# Reworking a minibinder against an Acidobacteriaceae response regulator

Target, a response regulator receiver domain-containing protein: MESAHTHRSPERLKIMIVEDNEKVRGLIRYALSGDFESIIECADGADALETYMEHHPDLVFMDIQMPRLDGLSATRLLREYDPSAKIHILTDYDEDVLGTVAEAVGACGYTSKVNLHELGMIVSQYADRM

Starting minibinder, 73 residues: SEEEKLLSILKFIKEMEGAGSPIHKVVAEILVERVEKDPKNNREIIKETIKVFRKDGVYPDLIERLEKILAEN

Here is the predicted structure of the unmutated complex.
Amino acid sequence: MESAHTHRSPERLKIMIVEDNEKVRGLIRYALSGDFESIIECADGADALETYMEHHPDLVFMDIQMPRLDGLSATRLLREYDPSAKIHILTDYDEDVLGTVAEAVGACGYTSKVNLHELGMIVSQYADRM
Amino acid sequence: SEEEKLLSILKFIKEMEGAGSPIHKVVAEILVERVEKDPKNNREIIKETIKVFRKDGVYPDLIERLEKILAEN
């Protein structure tokens, strides 16, 4: 670096979290623990496309159950807008079939909310492709 | 395979509580859209899907779409 007094920040992903429960959003932020360029939060799938268009995140964590627009529908809208969108679904369901449904809507992956401790590793896997 | 994925989605639809719920409907729409892409090879899945929707009393518009496709293929 410019020595003792300059540091280059590590390259960082711009992460978007779409989740209607503020406490769950906090848990997701905590599980992501790391130096991120920014974390954008969206409280419902209904606002996800507009937020995505404004911020162009590198990775989206998308909850399924939200009151105005569910995460499966929101994922389909985001993928129609940007076929390269990286969307990782989070869910209360712990069934392999939802992984198949997530893939069908164009998601890149799927994690049960009982496994939020895995999110840091998941982000690292997405970052390695860059 | 695509067939395995479609059968998994159909199994989820059959076993999920809350037929008619918003999530159930979105998953049902996804299944219908995917089977429509290759109706000739998906005839048996389409027939079973219609049976499931009728048994649960849901999605008459999706049933009608599927019946039309069976008649045309």
């Amino acid at each position: 670096m410019e020595s003792a007094h300059t540091h280059r920040s590590p390259e960082r992903l711009k992460i978007m979290i779409v989740e209607d429960n503020e406490k769950v959003r906090g848990l997701i932020r905590y599980a992501l623990s790391g130096d991120f360029e920014s974390i954008i939060e969206c409280a419902d799938g209904a606002d996800a496309l507009e937020t995505y268009m404004e911020h162009h995140p590198d990775l989206v964590f998308m909850d399924i159950q939200m009151p105005r627009l569910d995460g499966l529908s929101a994922t389909r809208l985001l993928r129609e807008y940007d076929p390269s969108a990286k969307i990782h679904i989070l869910t209360d369901y712990d069934e392999d079939v939802l992984g198949t449904v997530a893939e069908a809507v164009g998601a890149c992956g799927y994690t049960s909310k009982v496994n939020l401790h895995e999110l840091g590793m998941i982000v690292s896997q997405y970052a390695d492709r860059m | 395979s695509e067939e395995e994925k479609l059968l998994s989605i159909l199994k989820f639809i059959k076993e999920m509580e809350g037929a008619g719920s918003p999530i159930h409907k979105v998953v049902a729409e996804i299944l219908v859209e995917r089977v429509e892409k290759d109706p000739k090879n998906n005839r048996e899945i389409i027939k079973e899907t219609i049976k499931v929707f009728r048994k649960d009393g849901v999605y008459p518009d999706l049933i009608e779409r599927l019946e039309k496709i069976l008649a045309e293929n």

The target's site combined helical residues L72, S73, R76, V97, L98, T100, V101, A104 and V105 with loop residues I64, Q65, D70, Y93 and E95. The binder faced it with helices 1 and 2.

All structures and binding outcomes here came from computation, not from experiments. Each round swapped binder residues in the parent, the best design up to that point.

## Round 1: P22G and P39A

Together, P22G and P39A were predicted to improve binding. In helix 2, G22 grazed target D70, where proline had made no steady contact, while position 39 in helix 3 stayed off the target. Binder I23 gained packing against target Q65, and binder I30 against target A104. Removing prolines may have let the helices settle differently. Both swaps were carried forward.

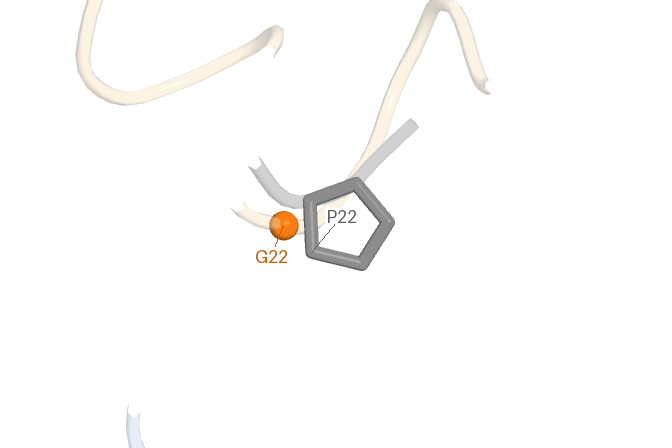
P22G, with no target residue near enough to draw; close-ups show old side chains in gray, new ones in orange and target residues in blue. The close-ups each come from a single predicted structure, whose polar contacts are dashed; the description keeps to bonds found in a majority of the models.

## Round 2: I23F and R34K

I23F with R34K left predicted binding about level, so the parent stayed. F23 traded target Q65 for L72 and made a backbone hydrogen bond to D70, while K34 lost arginine's faint contact with target A104. Binder I30 gained target V101, but binder K5 stopped packing against T100. Gains and losses may have cancelled.

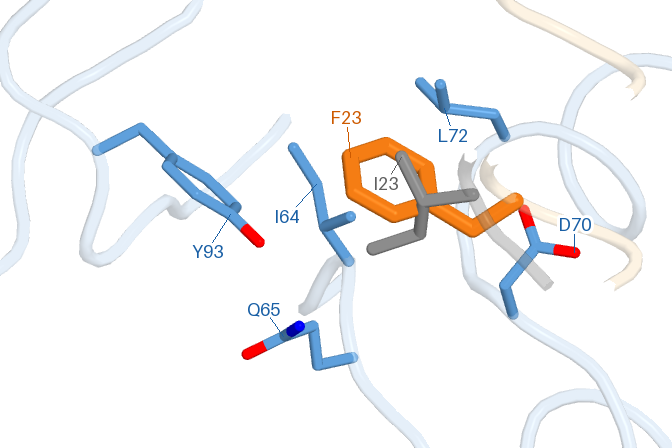
I23F among target I64, Q65, D70, L72 and Y93.

## Round 3: E15R

E15R was predicted to be harmless but no help, and was not kept. The helix 1 glutamate had no steady target contact, and arginine only brushed target D94, apparently too lightly for their opposite charges to matter.

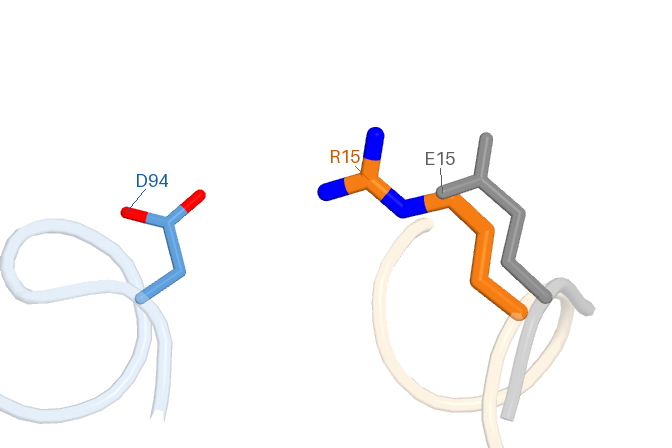
E15R near target D94.

## Round 4: S8A, I23L, V26M and V27I

The combination of S8A, I23L, V26M and V27I was predicted to boost binding greatly, and became the parent. A8 lay against target V97, as serine had. L23 exchanged target Y93 for L72, and position 27 shifted its packing from V101 toward L72. The longer M26 kept target L72 and also reached S73 and R76, although binder I30 lost A104.

Closer nonpolar packing around target L72 is a plausible explanation, but no single swap could be credited.

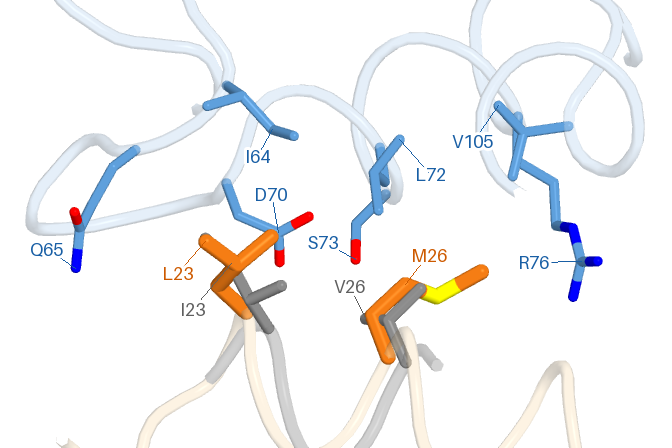
I23L and V26M with target I64, Q65, D70, L72, S73 and R76.

## Round 5: K47R

K47R made no appreciable difference to predicted binding and was left out. This helix 3 position kept its positive charge and had no steady target contact with either side chain.

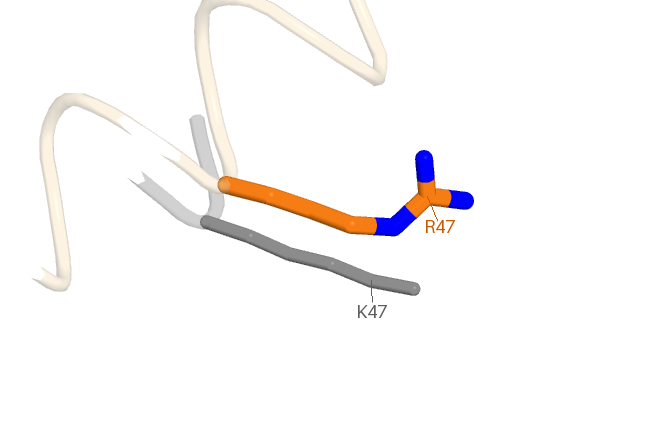
K47R, with no target residue near enough to draw.

## Round 6: F12Y

F12Y was predicted to weaken binding and was dropped. On helix 1, phenylalanine had nestled against target Y93, E95, V97 and L98, whereas tyrosine held only Y93 and V97. The added hydroxyl probably kept the ring from seating as well.

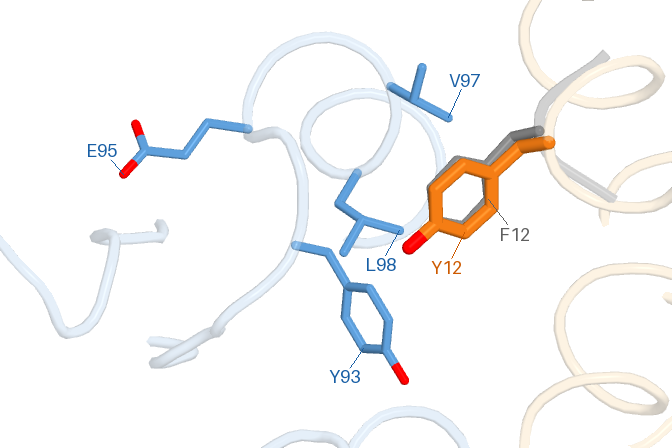
F12Y beside target Y93, E95, V97 and L98.

## Round 7: L23F and E33D

With L23F and E33D, the design was far less likely to bind, by the model, and the parent stood. F23 kept leucine's contacts and added target Y93, but the shorter D33 lost the salt bridge to target R76. That loss was the likelier cause, since F23 had been tolerated in round 2, though in a different parent.

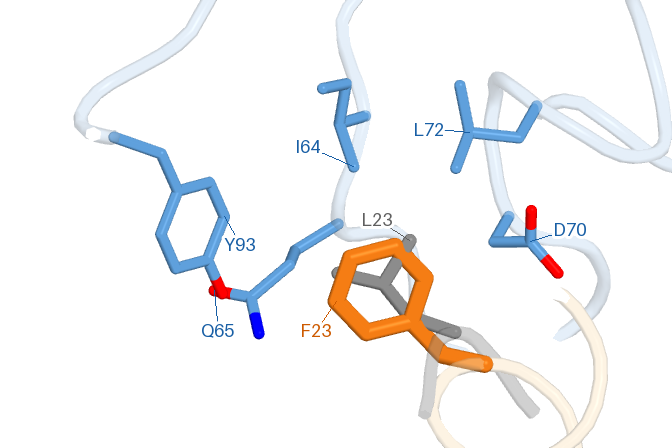
L23F among target I64, Q65, D70, L72 and Y93.

## Round 8: I30K

I30K was predicted to impair binding severely and was discarded. Isoleucine had rested on target V101 and V105, and the variant could not be placed with confidence. Burying a charge against these valines, near the positive target R76, would probably be costly.

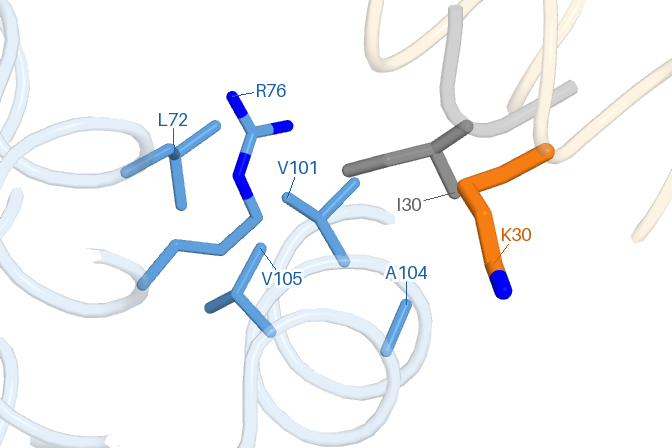
I30K near target L72, R76, V101, A104 and V105.

## Round 9: E29L

E29L was predicted to strengthen binding and joined the parent. Glutamate had made no steady contact from this helix 2 position, and leucine only skimmed target R76. So light a touch hardly explained the gain, though leucine may also have steadied the helix.

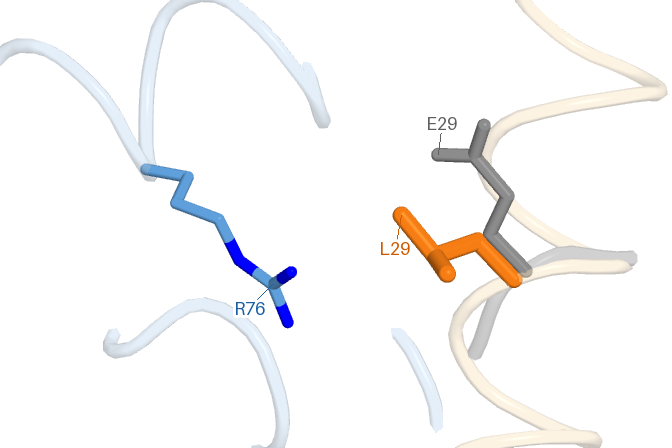
E29L near target R76.

## Round 10: K5E and F12V

The model judged K5E with F12V harmful to binding, and neither was kept. E5 only grazed target T100, against which lysine had packed. The small V12 retained target V97 and L98 but lost Y93 and E95. Binder M16 picked up Y93, while binder I9 lost V97. Valine probably underfilled the space left by the ring.

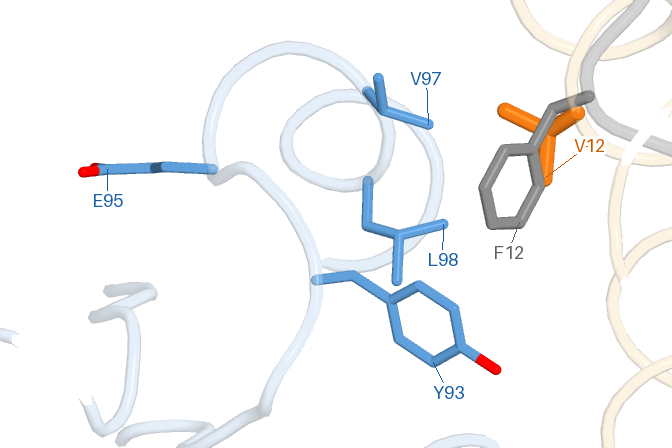
F12V beside target Y93, E95, V97 and L98.

## Round 11: L7S, I13V, M26A and I27V

As a set, L7S, I13V, M26A and I27V were predicted to diminish binding, so the parent remained. Positions 7 and 13 had no steady target contact before or after. A26 kept target L72 but lost S73 and R76, and V27 only brushed L72 and V101, where isoleucine had packed. Shorter side chains probably loosened this patch.

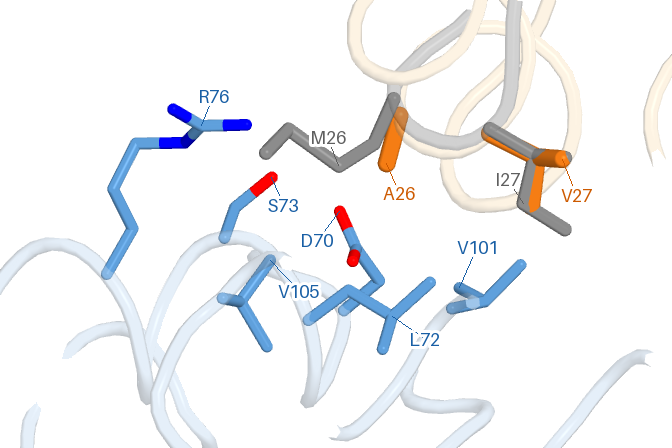
M26A and I27V facing target L72, S73, R76 and V101.

## Round 12: M26Y

M26Y was predicted to weaken binding sharply and was rejected. Methionine had lain along target L72, S73 and R76, but the tyrosine variant had no reliable modelled position. A bulky, rigid ring may not fit where a flexible chain did.

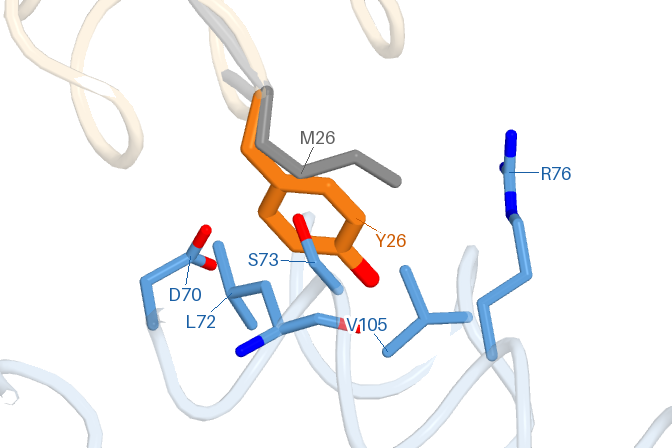
M26Y laid onto the parent's pose, near target D70, L72, S73 and R76.

## Round 13: K5M, I9A, G22A and E33D

K5M, I9A, G22A and E33D together made binding much less likely, by the model, and were set aside. In the parent, K5 met target T100, I9 met V97 and V101, G22 grazed D70, and E33 paired with R76. The variant's placement was uncertain, so lost packing and a lost salt bridge were only possible causes.

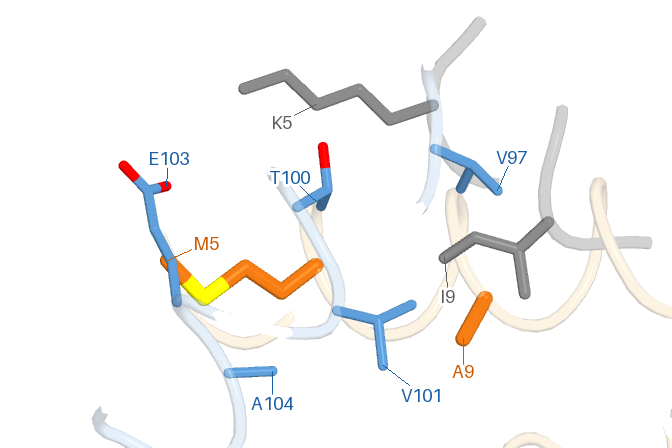
I9A and K5M near target V97, T100, V101 and E103.

## Round 14: I9N

I9N was predicted to be very harmful and was not adopted. Isoleucine had packed against target V97 and V101, while asparagine kept only V97. Valine side chains offer an amide no hydrogen bonds, which suggests that this position needed nonpolar bulk.

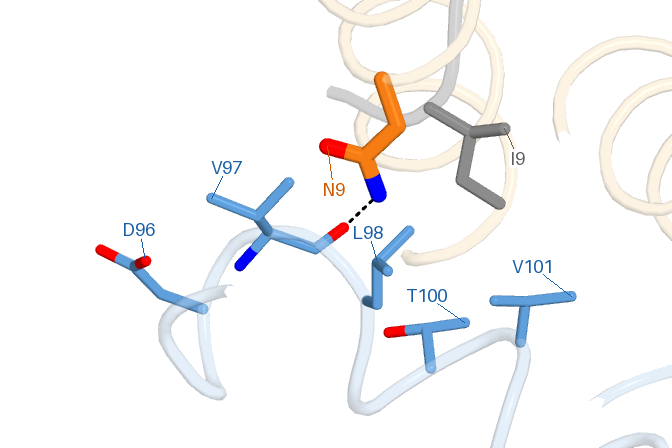
I9N near target V97, L98, T100 and V101.

## Round 15: A8L and F12I

Pairing A8L with F12I was predicted to diminish binding greatly, leaving the parent in place. L8 touched only target V97, as alanine had. I12 lost target Y93, E95 and L98, and binder I9 lost V97. Isoleucine may have been a poor substitute for the flat ring, and L8 may have crowded its neighbors.

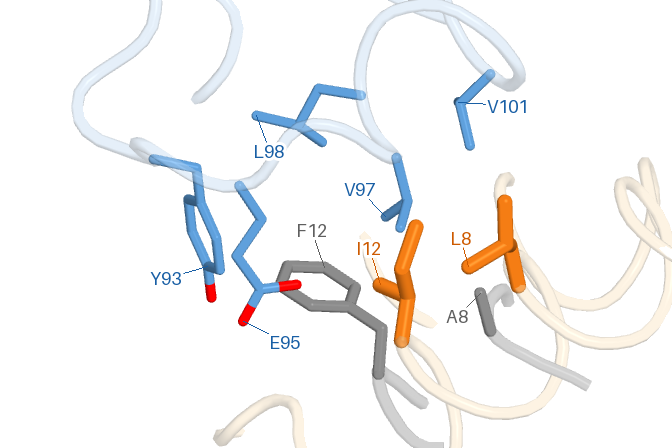
F12I and A8L near target Y93, E95, V97 and L98.

## Round 16: F12L and L23M

F12L plus L23M was predicted to impair binding heavily and went no further. Of phenylalanine's target partners, L12 kept only V97, while M23 exchanged target L72 for Y93. Both swaps were nonpolar, suggesting that shape mattered as well as hydrophobicity.

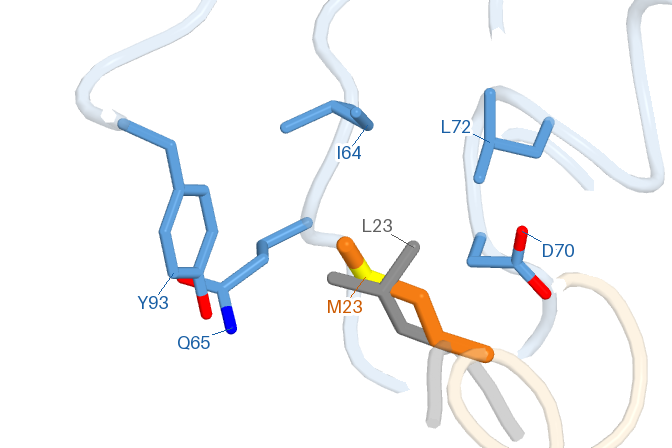
L23M among target I64, Q65, D70, L72 and Y93.

## Round 17: F12H, L23I, E33W and R34L

With F12H, L23I, E33W and R34L, a large loss of binding was predicted, and the parent was retained. The binder shifted on the target. H12 hydrogen-bonded to target E95 but lost Y93 and L98, and I23 touched only Y93. W33 packed on target R76 and V105 in place of the salt bridge, and L34 settled on A104.

Binder M26 slid from target S73 and R76 toward I64 and D70, and binder I27 left L72. The new contacts, including a salt bridge from binder K5 to target E103, apparently could not compensate.

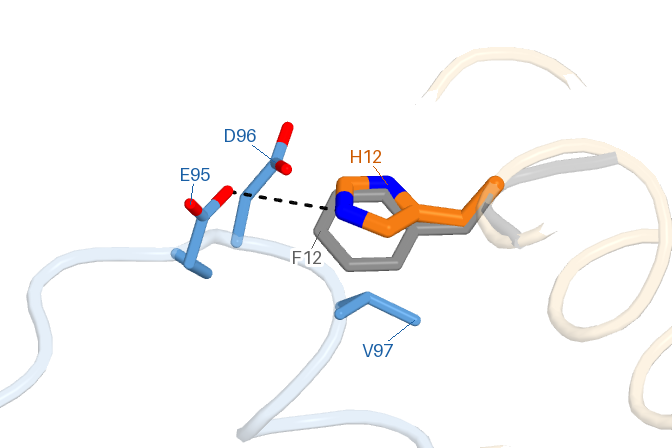
F12H near target E95, D96 and V97, with the parent laid onto the new pose.

## Round 18: K5R, L23K, M26R and L29F

The variant carrying K5R, L23K, M26R and L29F was far less likely to bind, by the model, and was dropped. No dependable pose emerged to compare with the parent's. Positive charges replaced L23 and M26, which had covered target L72, and R26 may also have repelled target R76. The effects of R5 and F29 could not be separated out.

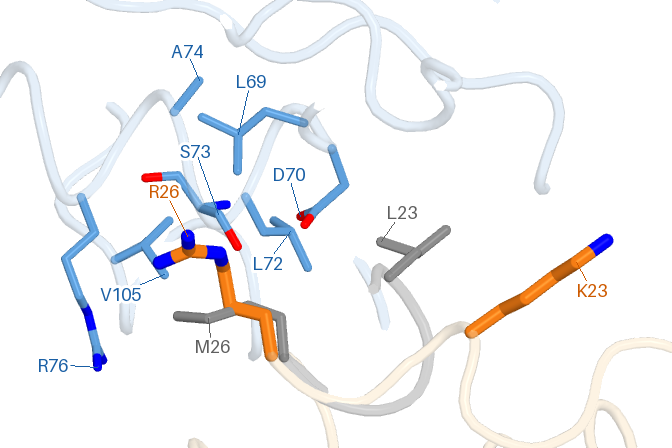
M26R and L23K laid onto the parent's pose, near target D70, L72, S73 and R76.

## Round 19: M26N and I27F

M26N with I27F was predicted to weaken binding drastically and was not kept. The model could not confidently place this variant. Asparagine may have been too short and polar to replace methionine over target L72, and phenylalanine too large for isoleucine's space by L72 and V101.

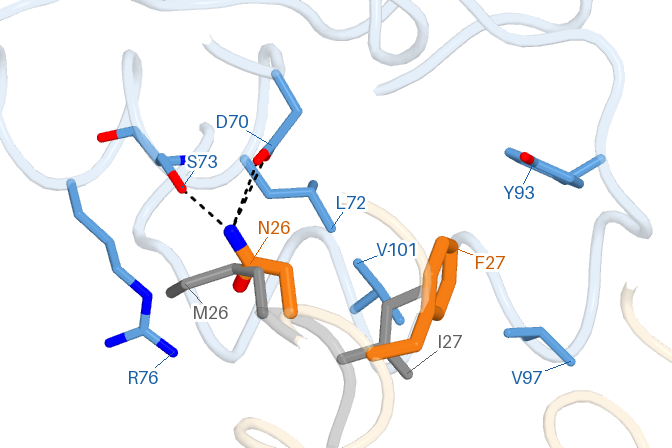
M26N and I27F near target L72, S73, R76 and V101.

## What this target wants from a binder

The best design came from round 9: SEEEKLLAILKFIKEMEGAGSGLHKMIALILVERVEKDAKNNREIIKETIKVFRKDGVYPDLIERLEKILAEN

It carried S8A, P22G, I23L, V26M, V27I, E29L and P39A. It was predicted to bind far better than the start, with a confidently modelled interface.

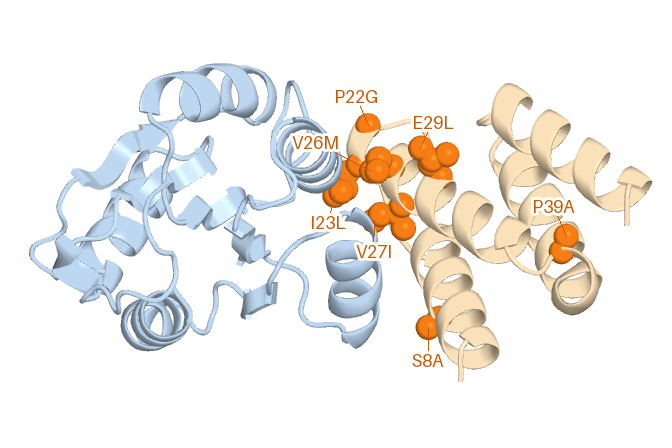
The final complex, with the target pale blue, the binder pale orange and side chains that differ from the start as orange spheres.

On binder helix 1, the predictions favored F12 against target Y93, E95, V97 and L98, and nonpolar I9 against V97 and V101. Small A8 beside target V97 and K5 against T100 completed this face.

On helix 2, they favored aliphatic L23, flexible M26 and branched I27 around target L72, with I30 on V101 and V105. E33 supplied an acid long enough to reach target R76, and leucine was preferred to glutamate at position 29.

The predictions argued against polar or charged side chains at binder positions 9 and 30, tyrosine at 26, and even an added hydroxyl at 12. With less certainty, since these swaps came in groups, they also disfavored other replacements of F12, shortening E33, and shrinking M26 and I27.